# Fitting a nanobody to a HicB family protein

This site posed a mixed chemical problem. Its strands exposed aromatic rings that suit nonpolar partners, while the neighbouring helix mixed small side chains with glutamates, which are costly to strip of water. A binder had to cover the first without stranding the polar groups of the second.

The target was a Methanoculleus protein of the HicB family, annotated as a predicted nuclease of the RNase H fold, and this sequence may be one domain of it: MEFTVVIQKAEEGGFWAEVPALPGCYSQGETVEETLENIREAIEGHVEALRQEGQGVPPEEDLIIGRVRVSEGVA

The starting nanobody was: EVQLVESGGGLVQPGGSLRLSCAASGRTDSIDSMGWFRQAPGQEREFVALILVRIDKADYSDSAKGRFTISRDNAKNTVYLQMNSLKPEDTGVYFCAAQAYDGKYRYYWGQGTQVTVSS

Predicted starting complex, target first:
């Protein structure tokens, strides 16, 4: 199965990641590559925890990521 | 290797407040995040709030924003959930959760504490 991951730079350096389909699932790393490795492990752990509690794993349905251009306003 | 113990639940009237506590023990130096999920009867467990330990960032569900505040006592590895303006819809069992990393992510749940919002 696949999940969408959103990675952002941390203010103090490094990166952190979140998973829109799995609220509360996060990881961090010093590089984008490390962060991707860590979020993979975090997702696997999160899914296992849900299953151990007898809960379903939410499907990543209807997730759309878009970008919208807007006009700059006057400050 | 991480144990979580919740406290602070109870019965409160609509509009009231409660403060939940979750104390972590064991290998607490590996904890990467701590937070709260809740489960009402007949529903799946849902995310409420968590704090990312390394960057000290709090994140909230839509239902919690503006009413709940998560905080952490770094010295005691304890997380608090201050719940204000409680509604009957907030009724459920609140579970503390922790994500720990020591080369692999592990997830831990507390036993849950009951919160009941009823007139």
């Amino acid at each position: 199965m696949e999940f969408t991951v959103v990675i952002q730079k941390a203010e103090e350096g490094g990166f952190w990641a979140e998973v829109p389909a799995l609220p509360g699932c996060y990881s961090q790393g010093e590089t984008v590559e490390e962060t991707l490795e860590n979020i993979r492990e975090a997702i696997e752990g999160h899914v296992e925890a849900l299953r151990q509690e007898g809960q379903g794993v939410p499907p990543e349905e209807d997730l759309i990521i878009g970008r919208v251009r807007v006009s700059e306003g006057v400050a | 290797e991480v144990q979580l113990v919740e406290s602070g639940g109870g019965l409160v009237q609509p509009g009231g407040s409660l403060r939940l506590s979750c104390a972590a023990s064991g290998r607490t130096d590996s904890i990467d995040s701590m937070g709260w999920f809740r489960q009402a009867p007949g529903q799946e467990r849902e995310f409420v709030a968590l704090i990312l330990v390394r960057i000290d960032k709090a994140d909230y569900s839509d239902s919690a924003k503006g009413r709940f505040t998560i905080s952490r006592d770094n010295a005691k590895n304890t997380v608090y959930l201050q719940m204000n303006s409680l509604k009957p819809e907030d009724t459920g069992v609140y579970f503390c959760a922790a994500q720990a990393y020591d080369g692999k992510y592990r997830y831990y749940w507390g036993q849950g504490t009951q919160v009941t919002v009823s007139s």

All structures and binding effects here were computed, not measured. Numbering runs sequentially along each chain, without an antibody scheme. Each mutant was built on and compared with the running best, initially the starting nanobody.

## CDR3 and the target helix

The first mutant changed binder Tyr101 to Ser, removing a side chain that hydrogen bonded to target Asn38. It ranked about the same. Serine made no steady contact, which suggested that the hydrogen bond was dispensable.

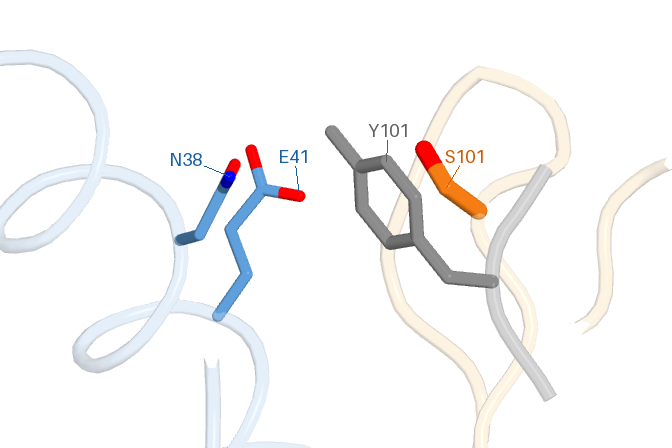
Tyr101 to Ser near target Asn38 and Glu41, with the old side chain gray, the new one orange and target residues blue. These views use one predicted model apiece and draw its polar contacts as dashes; the text counts only contacts that most of the models share.

Next came binder Tyr105 to Asn with Tyr107 to Phe. The former tyrosine lay against target Ser27, Asn38, Glu41 and Ala42, the latter against Gly45, His46 and Ala49. The pair was predicted to be harmless but no help. Asparagine hydrogen bonded to the target's Asn38 backbone and still met Glu41 and Ala42, while phenylalanine kept His46 and Ala49. Neither hydroxyl seemed essential.

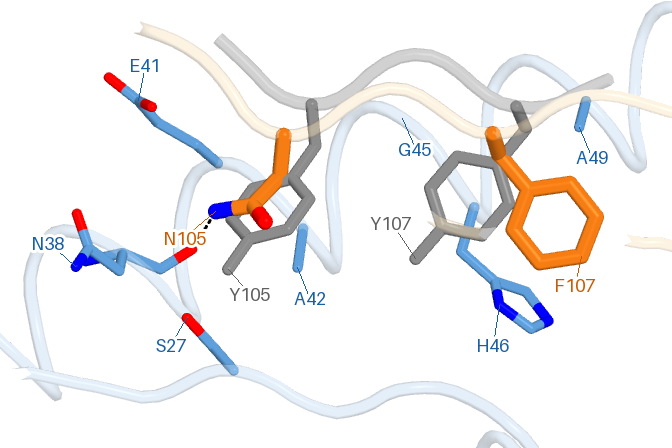
Tyr105 to Asn and Tyr107 to Phe beside target Asn38, Glu41, Ala42, His46 and Ala49.

Binder Gly103 to Asp added a charge where glycine had only grazed target Glu41. The ranking hardly moved. Aspartate found no lasting partner, so it probably stayed in water, clear of the acidic helix.

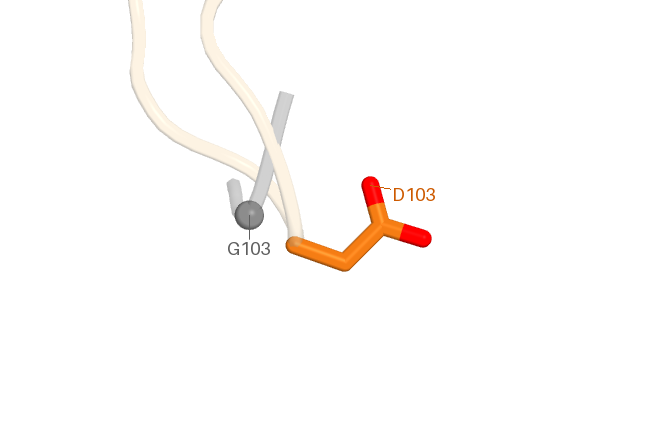
Gly103 to Asp, with no target residue near enough to draw.

Binder Asp32 to Ile, at a CDR1 position that brushed target Gln28, was combined with Tyr105 to Leu, replacing the ring over target Asn38 and Glu41. This mutant ranked worse. The model could not place it reliably, and either substitution might have been responsible.

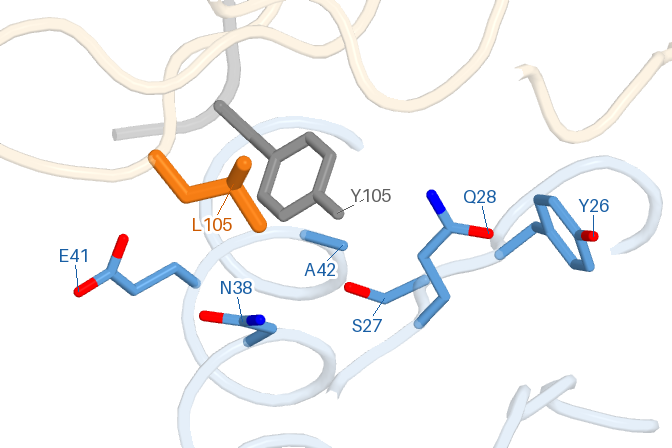
Tyr105 to Leu, with target Ser27, Gln28, Asn38, Glu41 and Ala42.

Binder Tyr105 to Phe took only the hydroxyl from that same ring. It was expected to leave affinity about unchanged, and the starting nanobody remained the running best. Phenylalanine still covered target Asn38 and Glu41, apparently enough to offset losing Ser27 and Ala42.

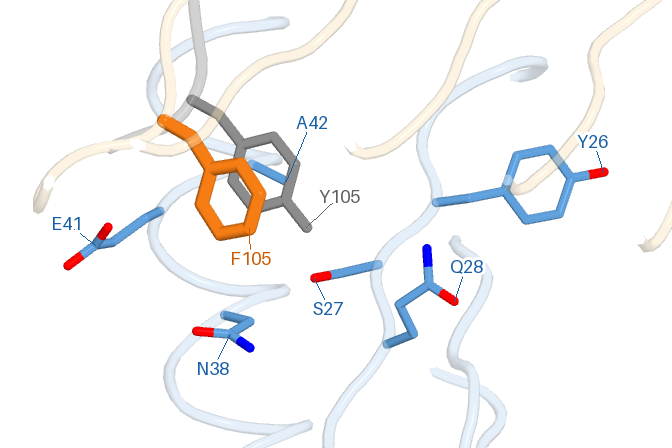
Tyr105 to Phe among target Ser27, Asn38, Glu41 and Ala42.

## The strand face and the neighbouring helix

The next mutant joined binder Leu50 to Val, in CDR2 against target Gly24 and Tyr26, with Tyr101 to Leu, at the hydrogen bond to target Asn38. It ranked better and became the running best. Valine touched only Tyr26 and leucine just reached Glu41, so the contacts did not explain the gain, and neither substitution could be credited alone.

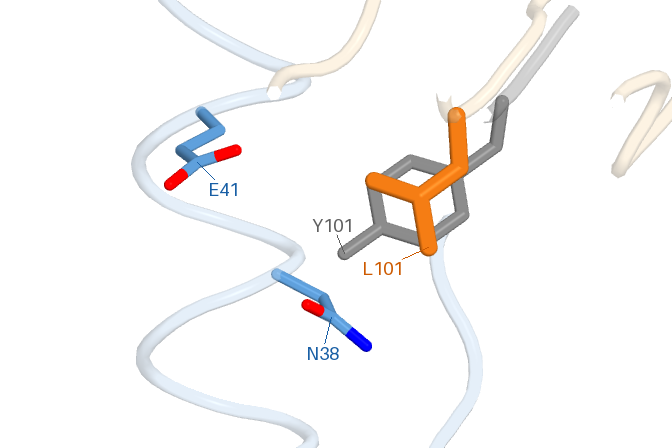
Tyr101 to Leu near target Asn38 and Glu41.

Binder Leu52 to Ile and Arg54 to Met followed. The leucine rested on target Trp16, Tyr26 and Gln28, and the arginine lay along Gln28, hydrogen bonding to its backbone. By the model, this mutant was less likely to bind. No dependable pose emerged. Isoleucine's branch near the backbone may have fitted the rings poorly, or methionine may have been too nonpolar for its surroundings.

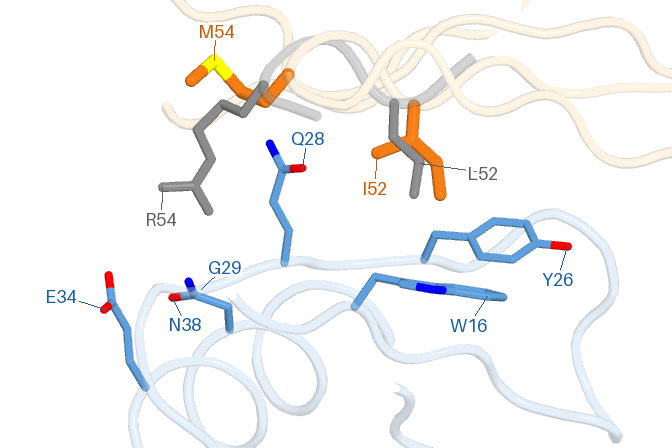
Arg54 to Met and Leu52 to Ile, with target Trp16, Tyr26, Gln28 and Gly29.

Binder Val50 to Pro, at the contact with target Tyr26, was paired with Gly103 to Asp, on the fringe of target Glu41. The pair was predicted to be very harmful, and its placement was uncertain. Since the aspartate had been tolerated earlier, proline was the likelier cause: it lacks the backbone NH that a strand uses for pairing.

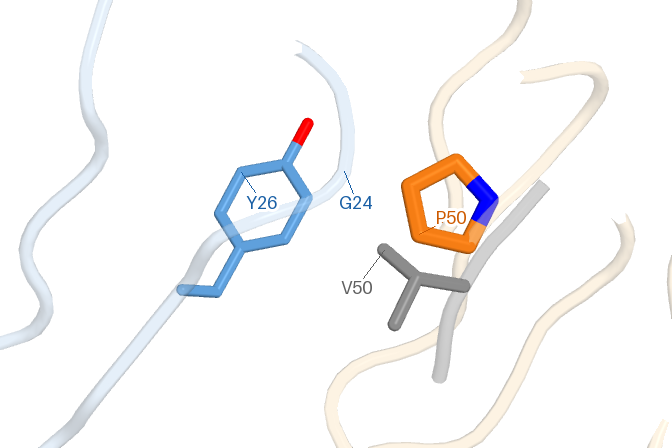
Val50 to Pro beside target Gly24 and Tyr26.

Binder Tyr107 to Leu replaced the ring lying on target His46 and Ala49. It ranked level with the running best and was not kept. Leucine held both contacts, suggesting that nonpolar bulk could do this job without being aromatic.

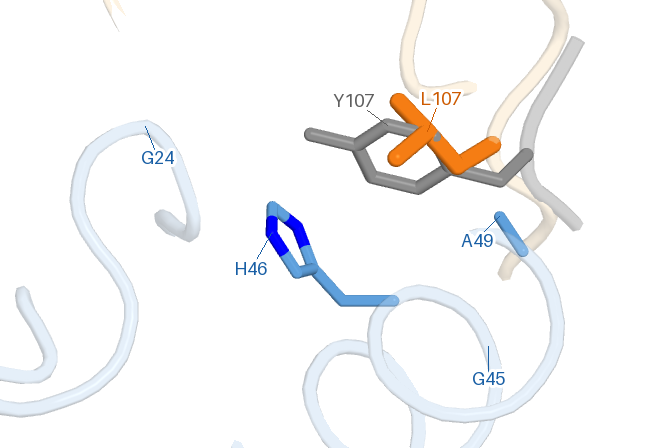
Tyr107 to Leu with target Gly45, His46 and Ala49.

Then came binder Ile55 to Leu and Gln99 to Leu. The isoleucine sat on target Ala10 and Trp16, with a backbone hydrogen bond to Gln28, and the glutamine leaned on target Ala42. Together the substitutions were expected to enhance affinity, and both were carried forward. Binder Leu55 kept the old contacts and also packed against target Gln28, while Leu99 offered Ala42 a nonpolar partner. Binder Lys104 also gained a salt bridge to target Glu44. Better nonpolar fit at either position was a plausible reason.

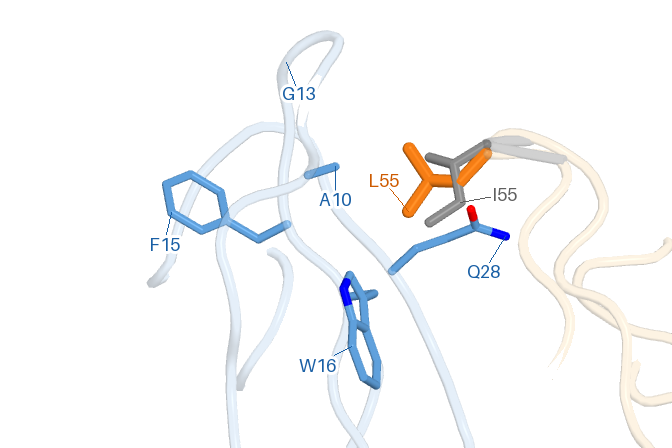
Ile55 to Leu among target Ala10, Trp16 and Gln28.

## Charged and aromatic side chains in CDR2 and CDR3

Binder Lys104 to Leu removed that salt bridge, while Tyr105 to His altered the ring on target Asn38 and Glu41. The mutant ranked about the same and was set aside. Leucine had no stable contact, but histidine hydrogen bonded to target Glu41 and Glu44, perhaps making up for the lysine.

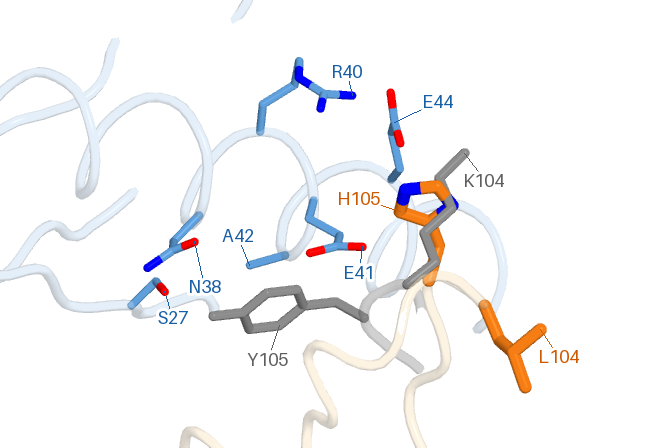
Tyr105 to His and Lys104 to Leu near target Asn38, Glu41 and Glu44.

Binder Lys57 to His came with Tyr107 to Ser. The lysine lay across target Trp16, and the tyrosine now covered target Gly45 and His46, hydrogen bonding to His46 and the Gly24 backbone. This combination ranked far worse, with no trustworthy pose. Serine was probably too small to cover the helix as tyrosine, phenylalanine and leucine had, though losing the lysine's long chain on the tryptophan could also have mattered.

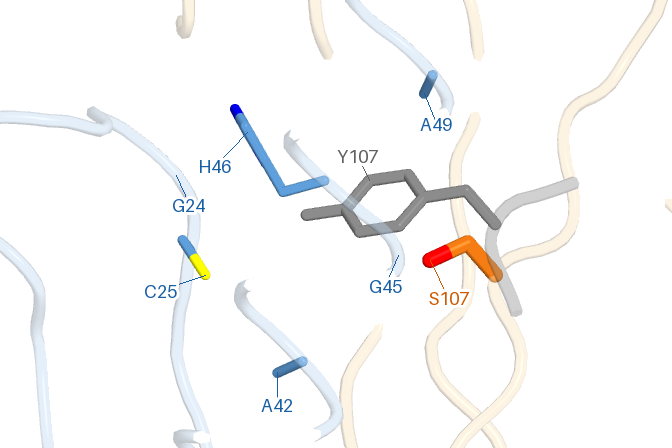
Tyr107 to Ser with target Gly24, Gly45 and His46.

Binder Arg54 to Lys kept the charge of a residue that by now formed a salt bridge with target Glu30 and a hydrogen bond to the Gly29 backbone. It was predicted to be helpful and became the running best. Lysine lost both interactions and only skimmed target Gln28, so the contacts left this gain unexplained.

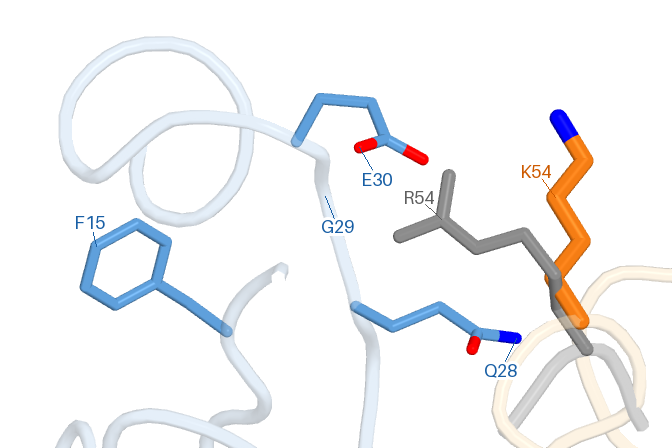
Arg54 to Lys near target Gln28, Gly29 and Glu30.

## The helix around target Glu41

Binder Tyr105 to Ile was combined with Tyr107 to Trp. The former tyrosine covered target Asn38 and Glu41, with a backbone hydrogen bond to Glu41, and the latter covered Gly45 and His46. The pair was expected to reduce affinity sharply. Tryptophan kept its predecessor's contacts and hydrogen bonded to the target's Ala42 backbone, but isoleucine retained only packing on Glu41, and the binder's Lys104 salt bridge disappeared. The new bond apparently could not repay those losses.

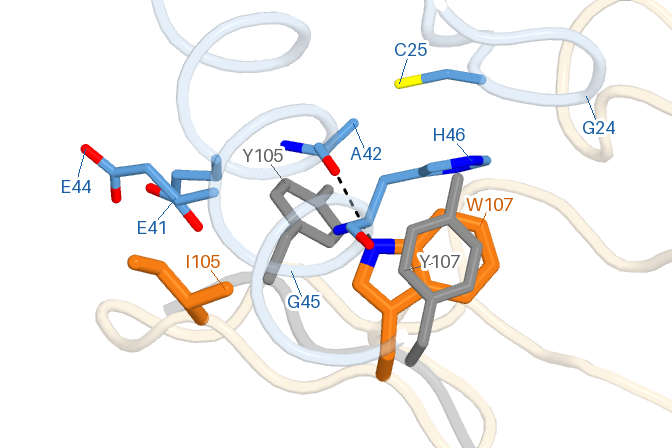
Tyr107 to Trp and Tyr105 to Ile along target Glu41, Ala42, Gly45 and His46.

Binder Tyr105 to Ile was then made alone, at the same contacts with target Asn38 and Glu41. It ranked worse, though less severely. Isoleucine lay against target Glu41 and Glu44, and the backbone hydrogen bond and salt bridge were again missing. A branched aliphatic group probably suited this polar patch less than the rings or asparagine tolerated earlier. The milder drop suggested that tryptophan had added to the previous loss.

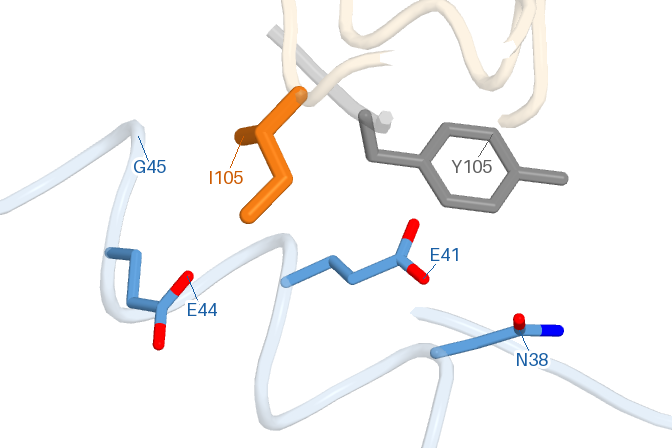
Tyr105 to Ile with target Asn38, Glu41 and Glu44.

Another mutant paired Tyr105 to Ile with binder Met34 to Ile, at a CDR1 position with no regular target contact. By the model, it was much less likely to bind. Neither isoleucine held a contact, and the salt bridge was lost again. Replacing the methionine may have added harm indirectly, by disturbing the nanobody's core beneath the loops.

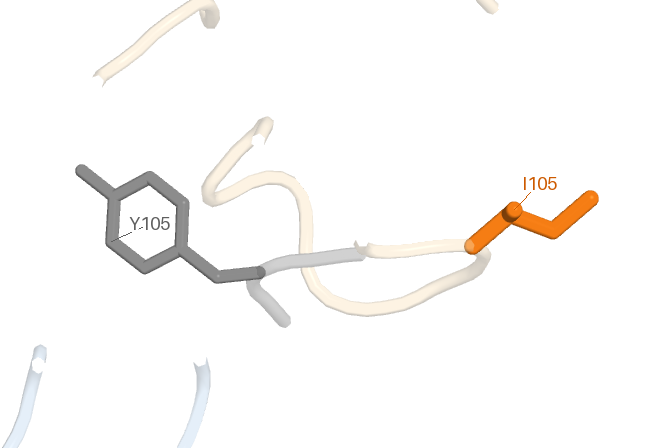
Tyr105 to Ile, with the old binder laid onto the new pose and no target residue close enough to draw.

## The patch around target Trp16

Binder Leu55 to Val shortened the side chain on target Ala10, Trp16 and Gln28, while Leu99 to Gln restored the original residue over target Ala42. This mutant ranked far worse. Valine stopped packing on Gln28, glutamine scarcely reached target Tyr26 and Ala42, and the binder's Lys104 salt bridge broke. Both substitutions plausibly loosened the fit, in unknown shares.

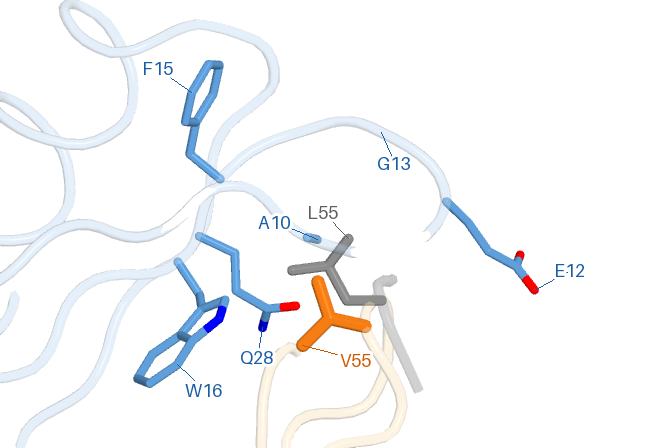
Leu55 to Val among target Ala10, Trp16 and Gln28.

Binder Leu55 to Val, at that same patch, was also tried with Val50 to Leu, at the contact with target Tyr26. The pair was predicted to be harmful. Leucine regained target Gly24, but valine lost Trp16. Valine at binder position 55 seemed too short to span the patch, having dropped a contact in both mutants, although it was never tested alone.

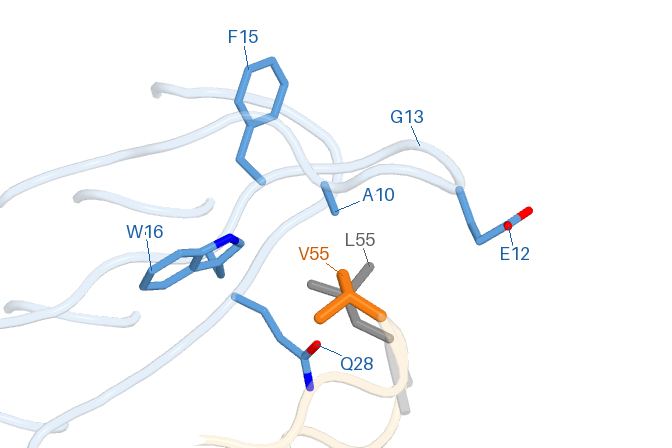
Leu55 to Val with target Ala10, Trp16 and Gln28.

## The whole interface

The best design overall carried binder Leu50 to Val, Arg54 to Lys, Ile55 to Leu, Gln99 to Leu and Tyr101 to Leu. It ranked far better than the start, with moderate confidence in its predicted interface.

Its sequence was: EVQLVESGGGLVQPGGSLRLSCAASGRTDSIDSMGWFRQAPGQEREFVAVILVKLDKADYSDSAKGRFTISRDNAKNTVYLQMNSLKPEDTGVYFCAALALDGKYRYYWGQGTQVTVSS

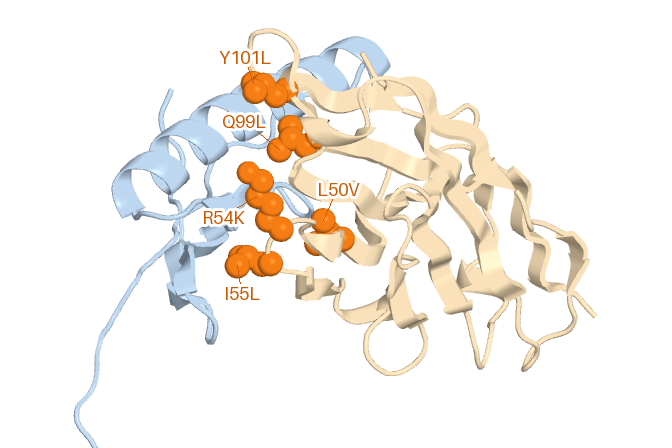
The final complex, with the target pale blue, the binder pale orange and side chains that differ from the start as orange spheres.

On the strands, the predictions favored nonpolar cover for target Ala10, Trp16 and Tyr26, supplied by binder Val50, Leu52 and Leu55, with Lys57 lying across the tryptophan. Lysine was preferred to arginine at binder position 54. The framework contributed too, with binder Phe47 on target Pro23, Gly24 and Tyr26, and Arg45 paired with target Glu53, though neither was varied.

On the helix, they favored binder Leu99 over target Ala42, a ring or small polar side chain at 105 against Asn38 and Glu41, and a tyrosine, phenylalanine or leucine at 107 against His46. Target Glu44 appeared to want a charged or hydrogen-bonding partner, such as binder Lys104.

The clearest thing to avoid was isoleucine at binder position 105. Proline at 50, valine at 55, and serine or tryptophan at 107 also looked unfavorable in the model, but each appeared only alongside another substitution.